Reshaping a minibinder against a bacterial response regulator

The target was a response regulator, or possibly one domain of it, from a bacterium of candidate division NC10.

Target sequence: MTTRSRLILVVEDESGLRELIANILLLDHHEVDTVHDGAEALYRIEQRSYDLIISDLQMPNLDGPGLYAALRKRFGEALPRVIFVTGHADADRFVPFLAETGDPVLTKPFSVEDLRTLVQWVLET

The starting minibinder, 69 residues long: SGEVYLPFKGPSKKDKKVLEEIAKEIKDKHGDEDVEIKVEFYGNNAFITLPSAKDFIEAVEKYKKYKNQ

A model of the two together, with the target as the first chain:
Amino acid sequence: MTTRSRLILVVEDESGLRELIANILLLDHHEVDTVHDGAEALYRIEQRSYDLIISDLQMPNLDGPGLYAALRKRFGEALPRVIFVTGHADADRFVPFLAETGDPVLTKPFSVEDLRTLVQWVLET
Amino acid sequence: SGEVYLPFKGPSKKDKKVLEEIAKEIKDKHGDEDVEIKVEFYGNNAFITLPSAKDFIEAVEKYKKYKNQ
Repeated sequence: MTTRSRLILVVEDESGLRELIANILLLDHHEVDTVHDGAEALYRIEQRSYDLIISDLQMPNLDGPGLYAALRKRFGEALPRVIFVTGHADADRFVPFLAETGDPVLTKPFSVEDLRTLVQWVLET
Repeated sequence: SGEVYLPFKGPSKKDKKVLEEIAKEIKDKHGDEDVEIKVEFYGNNAFITLPSAKDFIEAVEKYKKYKNQ
């Protein structure tokens, strides 16, 4: 009958991009929390059980490896799905980490269609 | 354009060939377009670079279908 709303955390330090990502997700009727740095991300993760985390690989006070360490500590094997949205330089720098986690990476700049398509696929699988 | 990594532990020689065939099939759909599509192997993982999320999803779904035969 109704499509189940998902709870998504967006971690992005640039306010314009953070707002854009949140608005794209709201078009698909998801509930969205946004944070601008890693400290706030870790706090939210302790407070709520997210279905998906969309994060940059490098953010103030946290990076992708650090985020993953916190998720594994909190949730063990039941950690939420992750999509990294990041610049080419950061994606290149973190290749060994990304190869280990297997999370999808969407590089900046990206289209609205690509973000919506990737999110839908991740949540359905 | 989006870059997407396809994680696969310990790909066999056959698995690697299938990944390359999938990448070629997707490239052929782009015709004369100068798009970056490549398969790379690092350690025990495979990485596919694709020009869109739609192309990435197609690649993943084709690979899953092959593995589930």

The target's site centred on a strand, V105 to T107, entered by a loop running from G102 to P104. A helical stretch from H88 to E100 lay on one side, and a helix bearing D114, T117, L118 and W121 on the other. All structures and binding effects described here were inferred by computation, not observed.

The first round combined E3T and A53L. In the binder's N-terminal loop, E3 had hydrogen-bonded to target H88, while A53, in its second helix, had nestled against target D114, T117 and L118. Predicted binding was far weaker than the starting design's, and the variant could not be placed reliably. Leucine may have overfilled a tight spot, though E3T could have contributed.

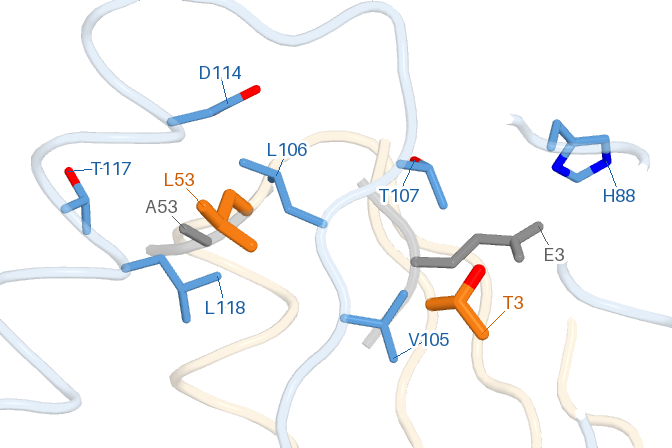
A53L and E3T near target H88, D114, T117 and L118, with old side chains gray, new ones orange and target residues blue. Throughout, dashed lines are the polar contacts of just the one model drawn; the text goes by what most predictions agree on, which may be fewer bonds.

Round two tried E3S, Y5F and I57L. Besides E3's bond to H88, these involved first-strand Y5, resting on target V105, and second-helix I57, on target W121. With all three in, predicted affinity held. S3 and F5 only grazed the target, while L57 met T117 and W121, suggesting that the original contacts at positions 3 and 5 contributed little.

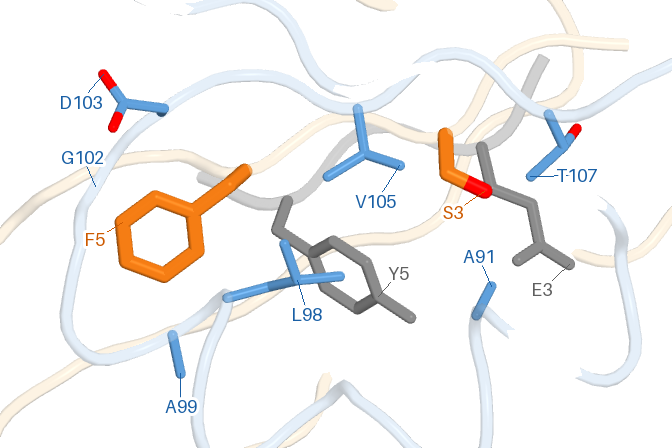
Y5F and E3S, with target A91, D103, V105 and T107.

Next came E3H, N45K and A53P, at the H88 contact, a third-strand contact with target A99, and the spot beside D114. The variant was modelled as binding about as well as the starting design. H3 hydrogen-bonded to target T107, K45 bonded to the E100 backbone, and P53 kept alanine's neighbours and added L106 but lost its backbone bond to D114. Compact proline apparently fitted, and gains and losses may have cancelled.

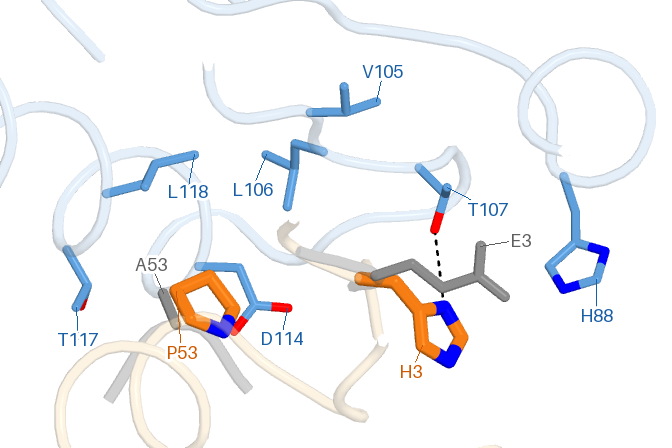
E3H and A53P, with target H88, T107, D114 and L118.

Round four brought S1A, Y42T and A53N. Terminal S1 had brushed target P109, second-strand Y42 had no steady partner, and A53 sat against the D114 helix. The computed result was a large loss of binding, with no dependable placement. Asparagine may have been too bulky and polar beside L118, but it was not tested alone.

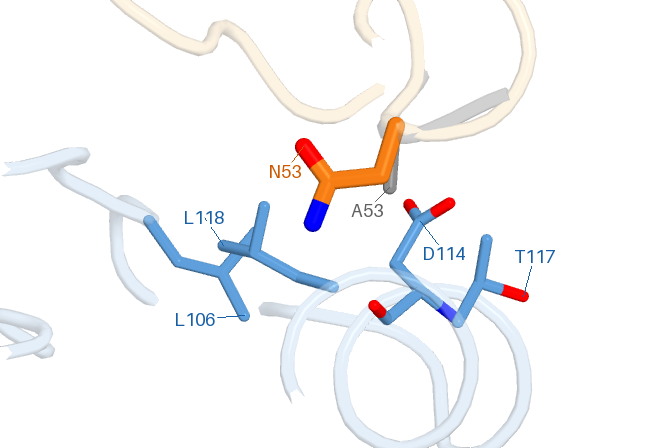
A53N laid onto the earlier design's pose, with target L106, D114, T117 and L118.

Round five made E3N, Y5R and F47I. E3 had touched H88, Y5 had touched V105, and third-strand F47 had skimmed A99. Predicted binding was stronger, and this became the working design. N3 hydrogen-bonded to T107 through backbone and side chain. R5 lay against target A91, formed a salt bridge with D92 and paired its backbone with V105, while I47 met V95. Strand-like pairing, braced by complementary charges, plausibly explains the gain, though the three replacements share the credit.

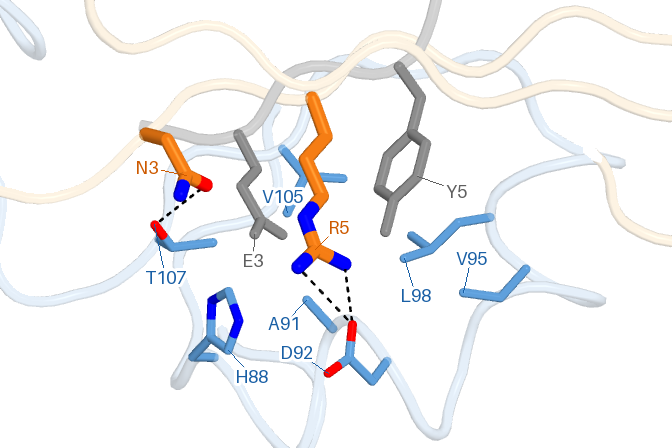
Y5R and E3N, with target H88, A91, D92, V105 and T107.

Round six introduced R5F, I57Y and V60I. R5 had held D92, and second-helix I57 and V60 had both leaned on W121. Predicted affinity fell sharply. F5 kept the V105 backbone bond but could not form the salt bridge, and N3 lost a hydrogen bond to T107. Y57 and I60 still reached W121, but A53 left L118, so their bulk may have shifted the helix.

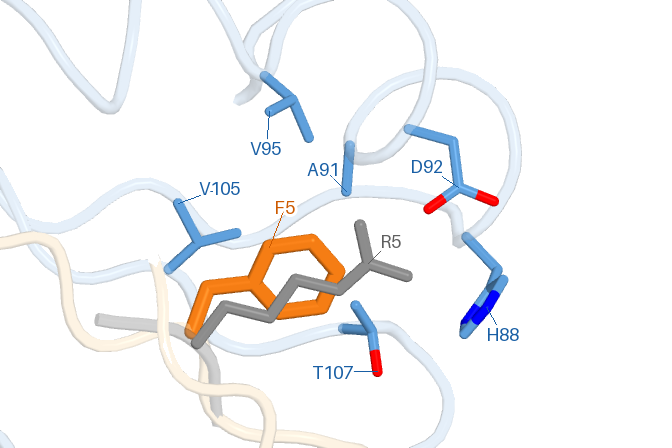
R5F, with target A91, D92, V105 and T107.

Round seven paired S52A, in a loop just grazing D114, with I57L, against W121. The variant was expected to bind as well as the working design. A52 remained peripheral and L57 touched T117 and W121, so a similarly sized aliphatic residue seemed to serve. A salt bridge from binder K54 to target E113 disappeared at no evident cost.

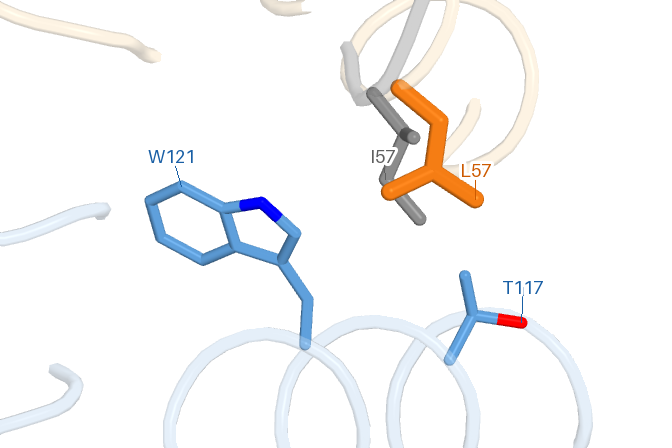
I57L, with target T117 and W121.

Round eight joined R5H, A53Q and F56L. R5 had bridged to D92, A53 had abutted the D114 helix, and second-helix F56 had touched target P104, L118 and W121. The calculation gave a large loss of binding and no trustworthy arrangement of the complex. Histidine lacks arginine's reach and reliable charge, and glutamine may have crowded position 53, but the effects could not be separated.

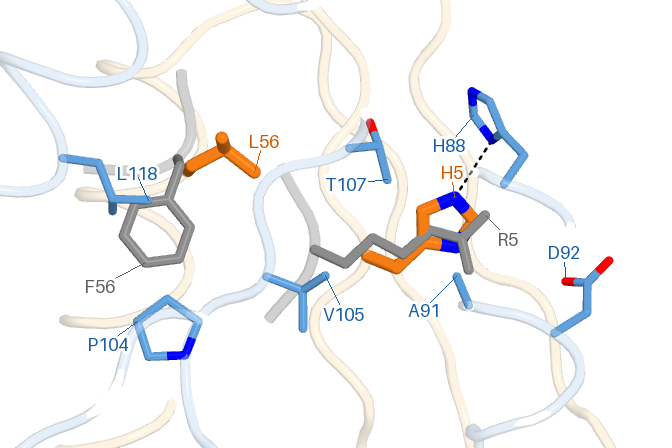
R5H and F56L, with target D92, P104, V105 and L118.

Round nine tested V4F and V60Y, where first-strand V4 had lain against L118 and V60 against W121. Modelled binding was far weaker. F4 spread over L106, D114 and L118, and Y60 stayed on W121, but an N3 bond to T107 and A53's contact with L118 were lost. The rings probably pushed their neighbours out of position.

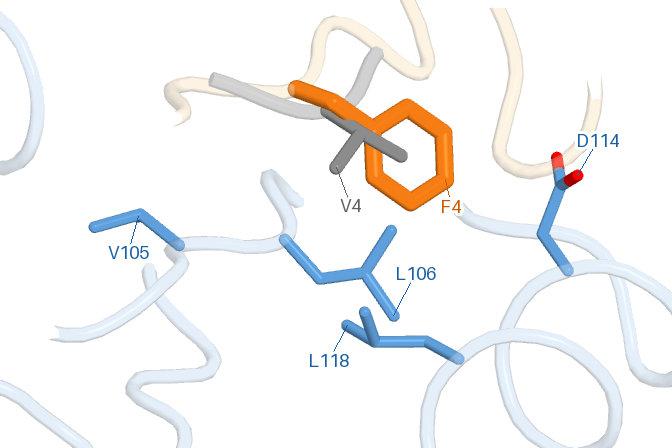
V4F, with target V105, L106, D114 and L118.

Round ten combined E33P, in a loop with no steady target contact, and V60A, beside W121. Predicted affinity stayed about level. P33 made no lasting contact either, A60 still touched W121, and binder E61 gained a hydrogen bond to that tryptophan. Valine's extra bulk appeared dispensable.

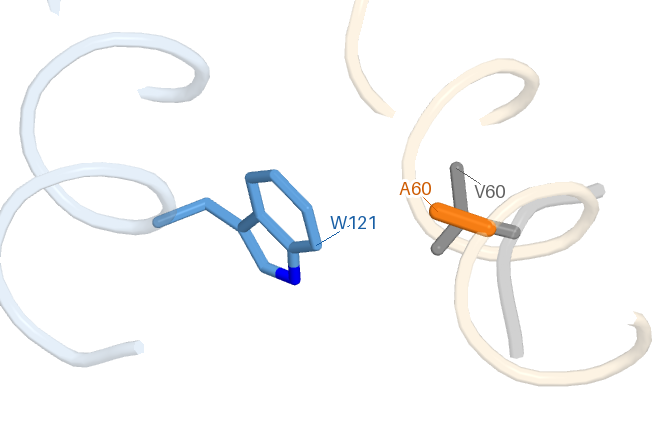
V60A, with target W121.

Round eleven made L6K, P7M and A53M. On the first strand, L6 had lacked a steady partner and P7 had fitted against target L98, A99, G102 and D103; A53 adjoined the D114 helix. The variant was predicted to be a much poorer binder. K6 reached W121 and M53 kept alanine's contacts, but M7 lost L98 and D103, and I47 left V95. Flexible methionine may have matched that turn less well than proline, although no replacement was isolated.

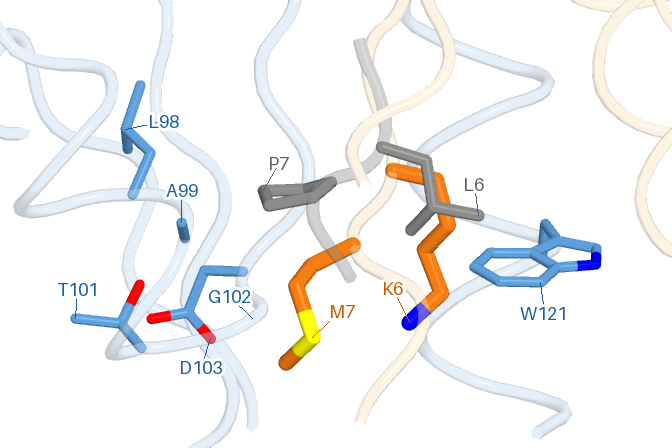
P7M and L6K, with target L98, A99, G102, D103 and W121.

Round twelve brought V4M, Y42E and S52K, at residues that had touched L118, V95 and, faintly, D114. The computed result was a loss of binding. M4 extended to L106 and D114, E42 lay on V95 and P96, and K52 stayed marginal. A53 again parted from L118, suggesting crowding by position 4, and a carboxylate probably suited the nonpolar V95 patch poorly.

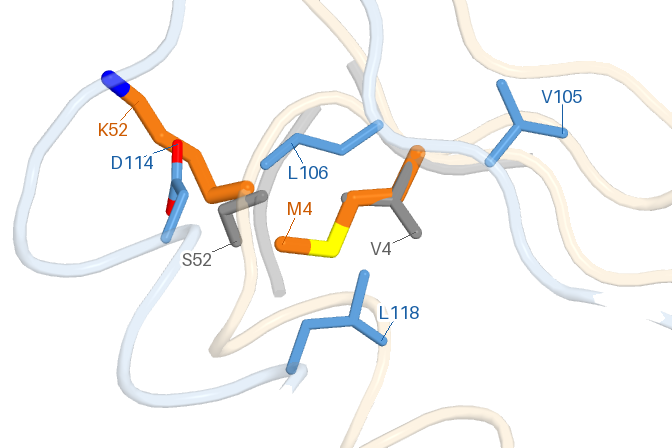
V4M and S52K, with target L106, D114 and L118.

Round thirteen paired S1N, at the terminus brushing P109, with V4Y, next to L118. Predicted binding was far weaker. N1 had no stable contact. Y4 met L106 and hydrogen-bonded to D114, but neither it nor A53 touched L118. A new polar bond apparently could not make up for disturbed hydrophobic packing.

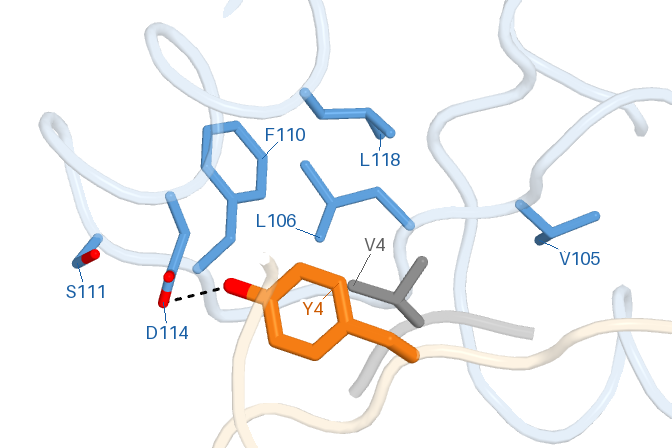
V4Y, with target L106, D114 and L118.

Round fourteen tried G2N and N45W. G2, in the N-terminal loop, had made a backbone hydrogen bond with P109, and N45 had rested on A99. Predicted affinity dropped steeply. N2 bonded instead to target F110 and D114, N3 lost a bond to T107, and W45 covered A99 and E100. A side chain at position 2 may have rerouted the loop, though the tryptophan could also have mattered.

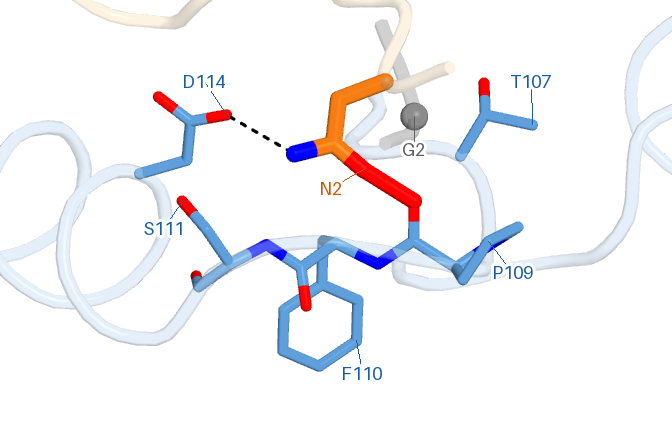
G2N, with target T107, P109, F110 and D114.

Round fifteen made N3K, V4I and K54E. N3 had bonded to T107, V4 had touched L118, and second-helix K54 had paired with E113. The variant was modelled as a worse binder. K3 kept the backbone bonds but lost the side-chain one, I4 moved to L106, and A53 left L118. E54 made no steady contact, but its salt bridge had proved dispensable before, which pointed tentatively to the other replacements or to repulsion from E113.

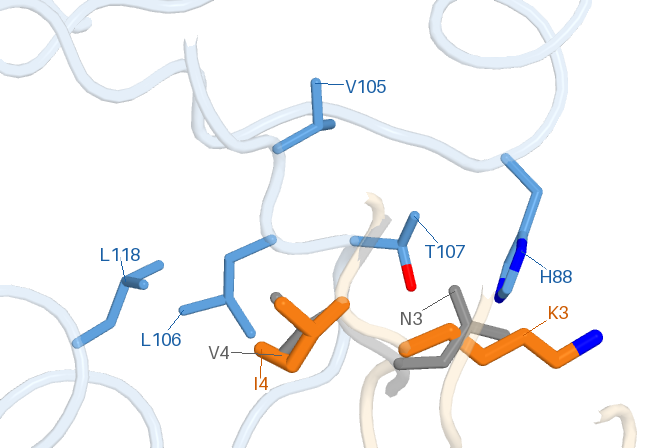
N3K and V4I, with target H88, L106, T107 and L118.

Round sixteen combined G2W and Y42F, where G2 had bonded to P109 and Y42 had covered V95. The calculation showed a loss of binding. F42 kept its partner, whereas W2 only skimmed V105 and L106, and both the P109 bond and an N3 bond to T107 vanished. The loop seemed to need glycine's smallness or flexibility.

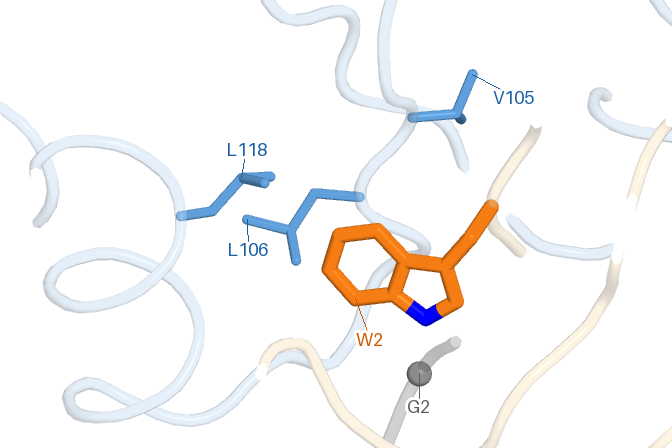
G2W, with the old binder laid onto the new pose beside target V105, L106 and L118.

Round seventeen introduced V4A and R5P, at the first strand's contacts with L118 and with A91, D92 and V105. Predicted binding was much weaker. Both new residues touched only V105. Proline has neither a charge for D92 nor a backbone NH for strand pairing, and alanine was probably too short to reach L118.

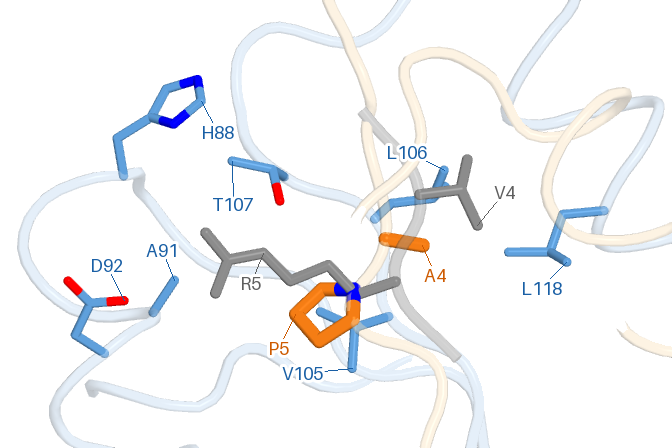
R5P and V4A, with target D92, V105 and L118.

Round eighteen paired Y42V and F56A. Y42 had lain on V95, and F56 on P104, L118 and W121. Predicted affinity rose greatly, and this became the working design. V42 touched V95 and A99, while A56 had no steady contact. Binder L6 now reached P104 and N45 bonded to the A99 backbone, although I47 left V95. Removing the rings may have let the binder settle closer, but neither replacement was tested alone.

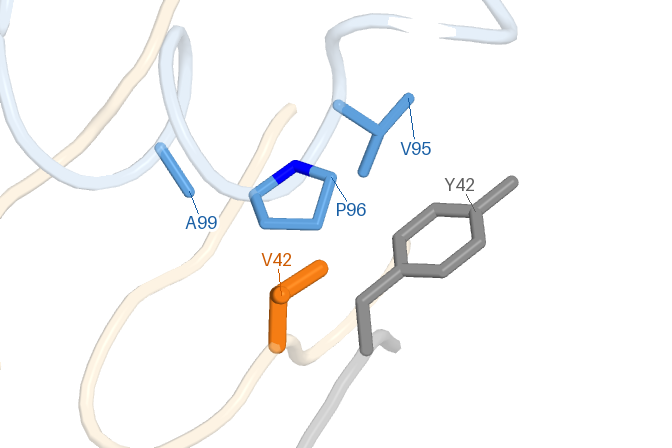
Y42V, with target V95, P96 and A99.

Round nineteen tried E20K, in the first helix with no steady target contact, and S52T, at the edge of D114. The variant was expected to bind about as well as the working design. Neither residue changed its contacts, consistent with both lying outside the interface core.

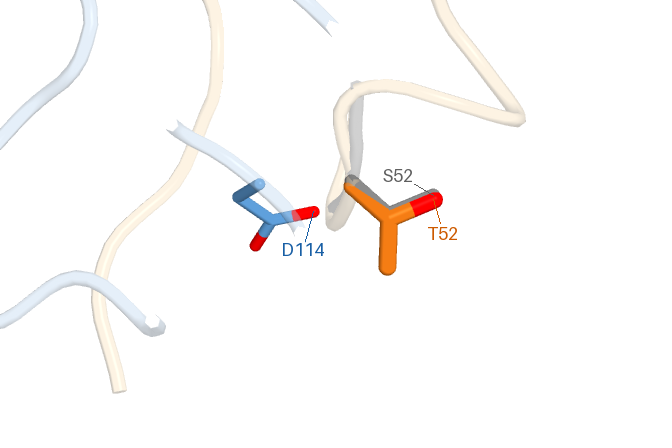
S52T, with target D114.

The best design overall came from round eighteen and carried E3N, Y5R, Y42V, F47I and F56A. Its modelled interface was confident, and its predicted binding far exceeded the start's.

Final sequence: SGNVRLPFKGPSKKDKKVLEEIAKEIKDKHGDEDVEIKVEFVGNNAIITLPSAKDAIEAVEKYKKYKNQ

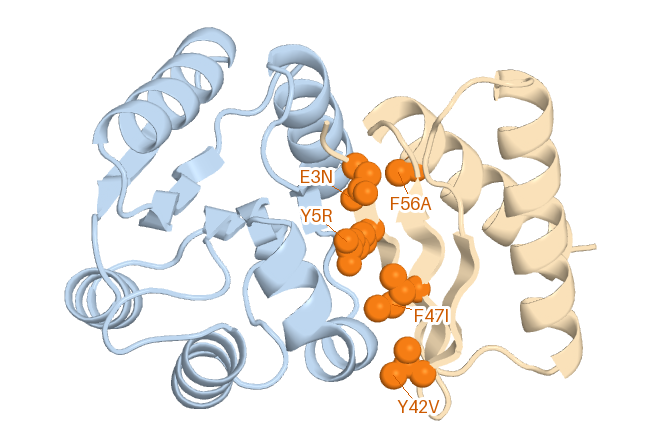
The whole final complex, with the target pale blue, the binder pale orange and side chains that differ from the start as orange spheres.

Taken together, the predictions favored a binder whose N-terminal segment ran along the target's strand: glycine at 2 for the P109 backbone, asparagine at 3 for T107, and arginine at 5 to pair with V105 and reach D92. Valine suited position 4, where every variant with a larger or smaller residue fared worse. L6 lay on P104 and W121, and P7 fitted the turn from L98 to D103. Around V95, L98 and A99, the favored residues were the aliphatic V42 and I47, with N45 supplying hydrogen bonds.

Against the target's D114 helix, the predictions favored a compact residue at 53, alanine or proline, and modest aliphatic side chains at 57 and 60 for W121. Alanine at 56 did well together with valine at 42, and position 52 accepted several small residues. The changes to avoid were side chains at 2, bulk at 4, 53 or 60, and loss of the arginine at 5, bearing in mind that each was tested alongside other replacements.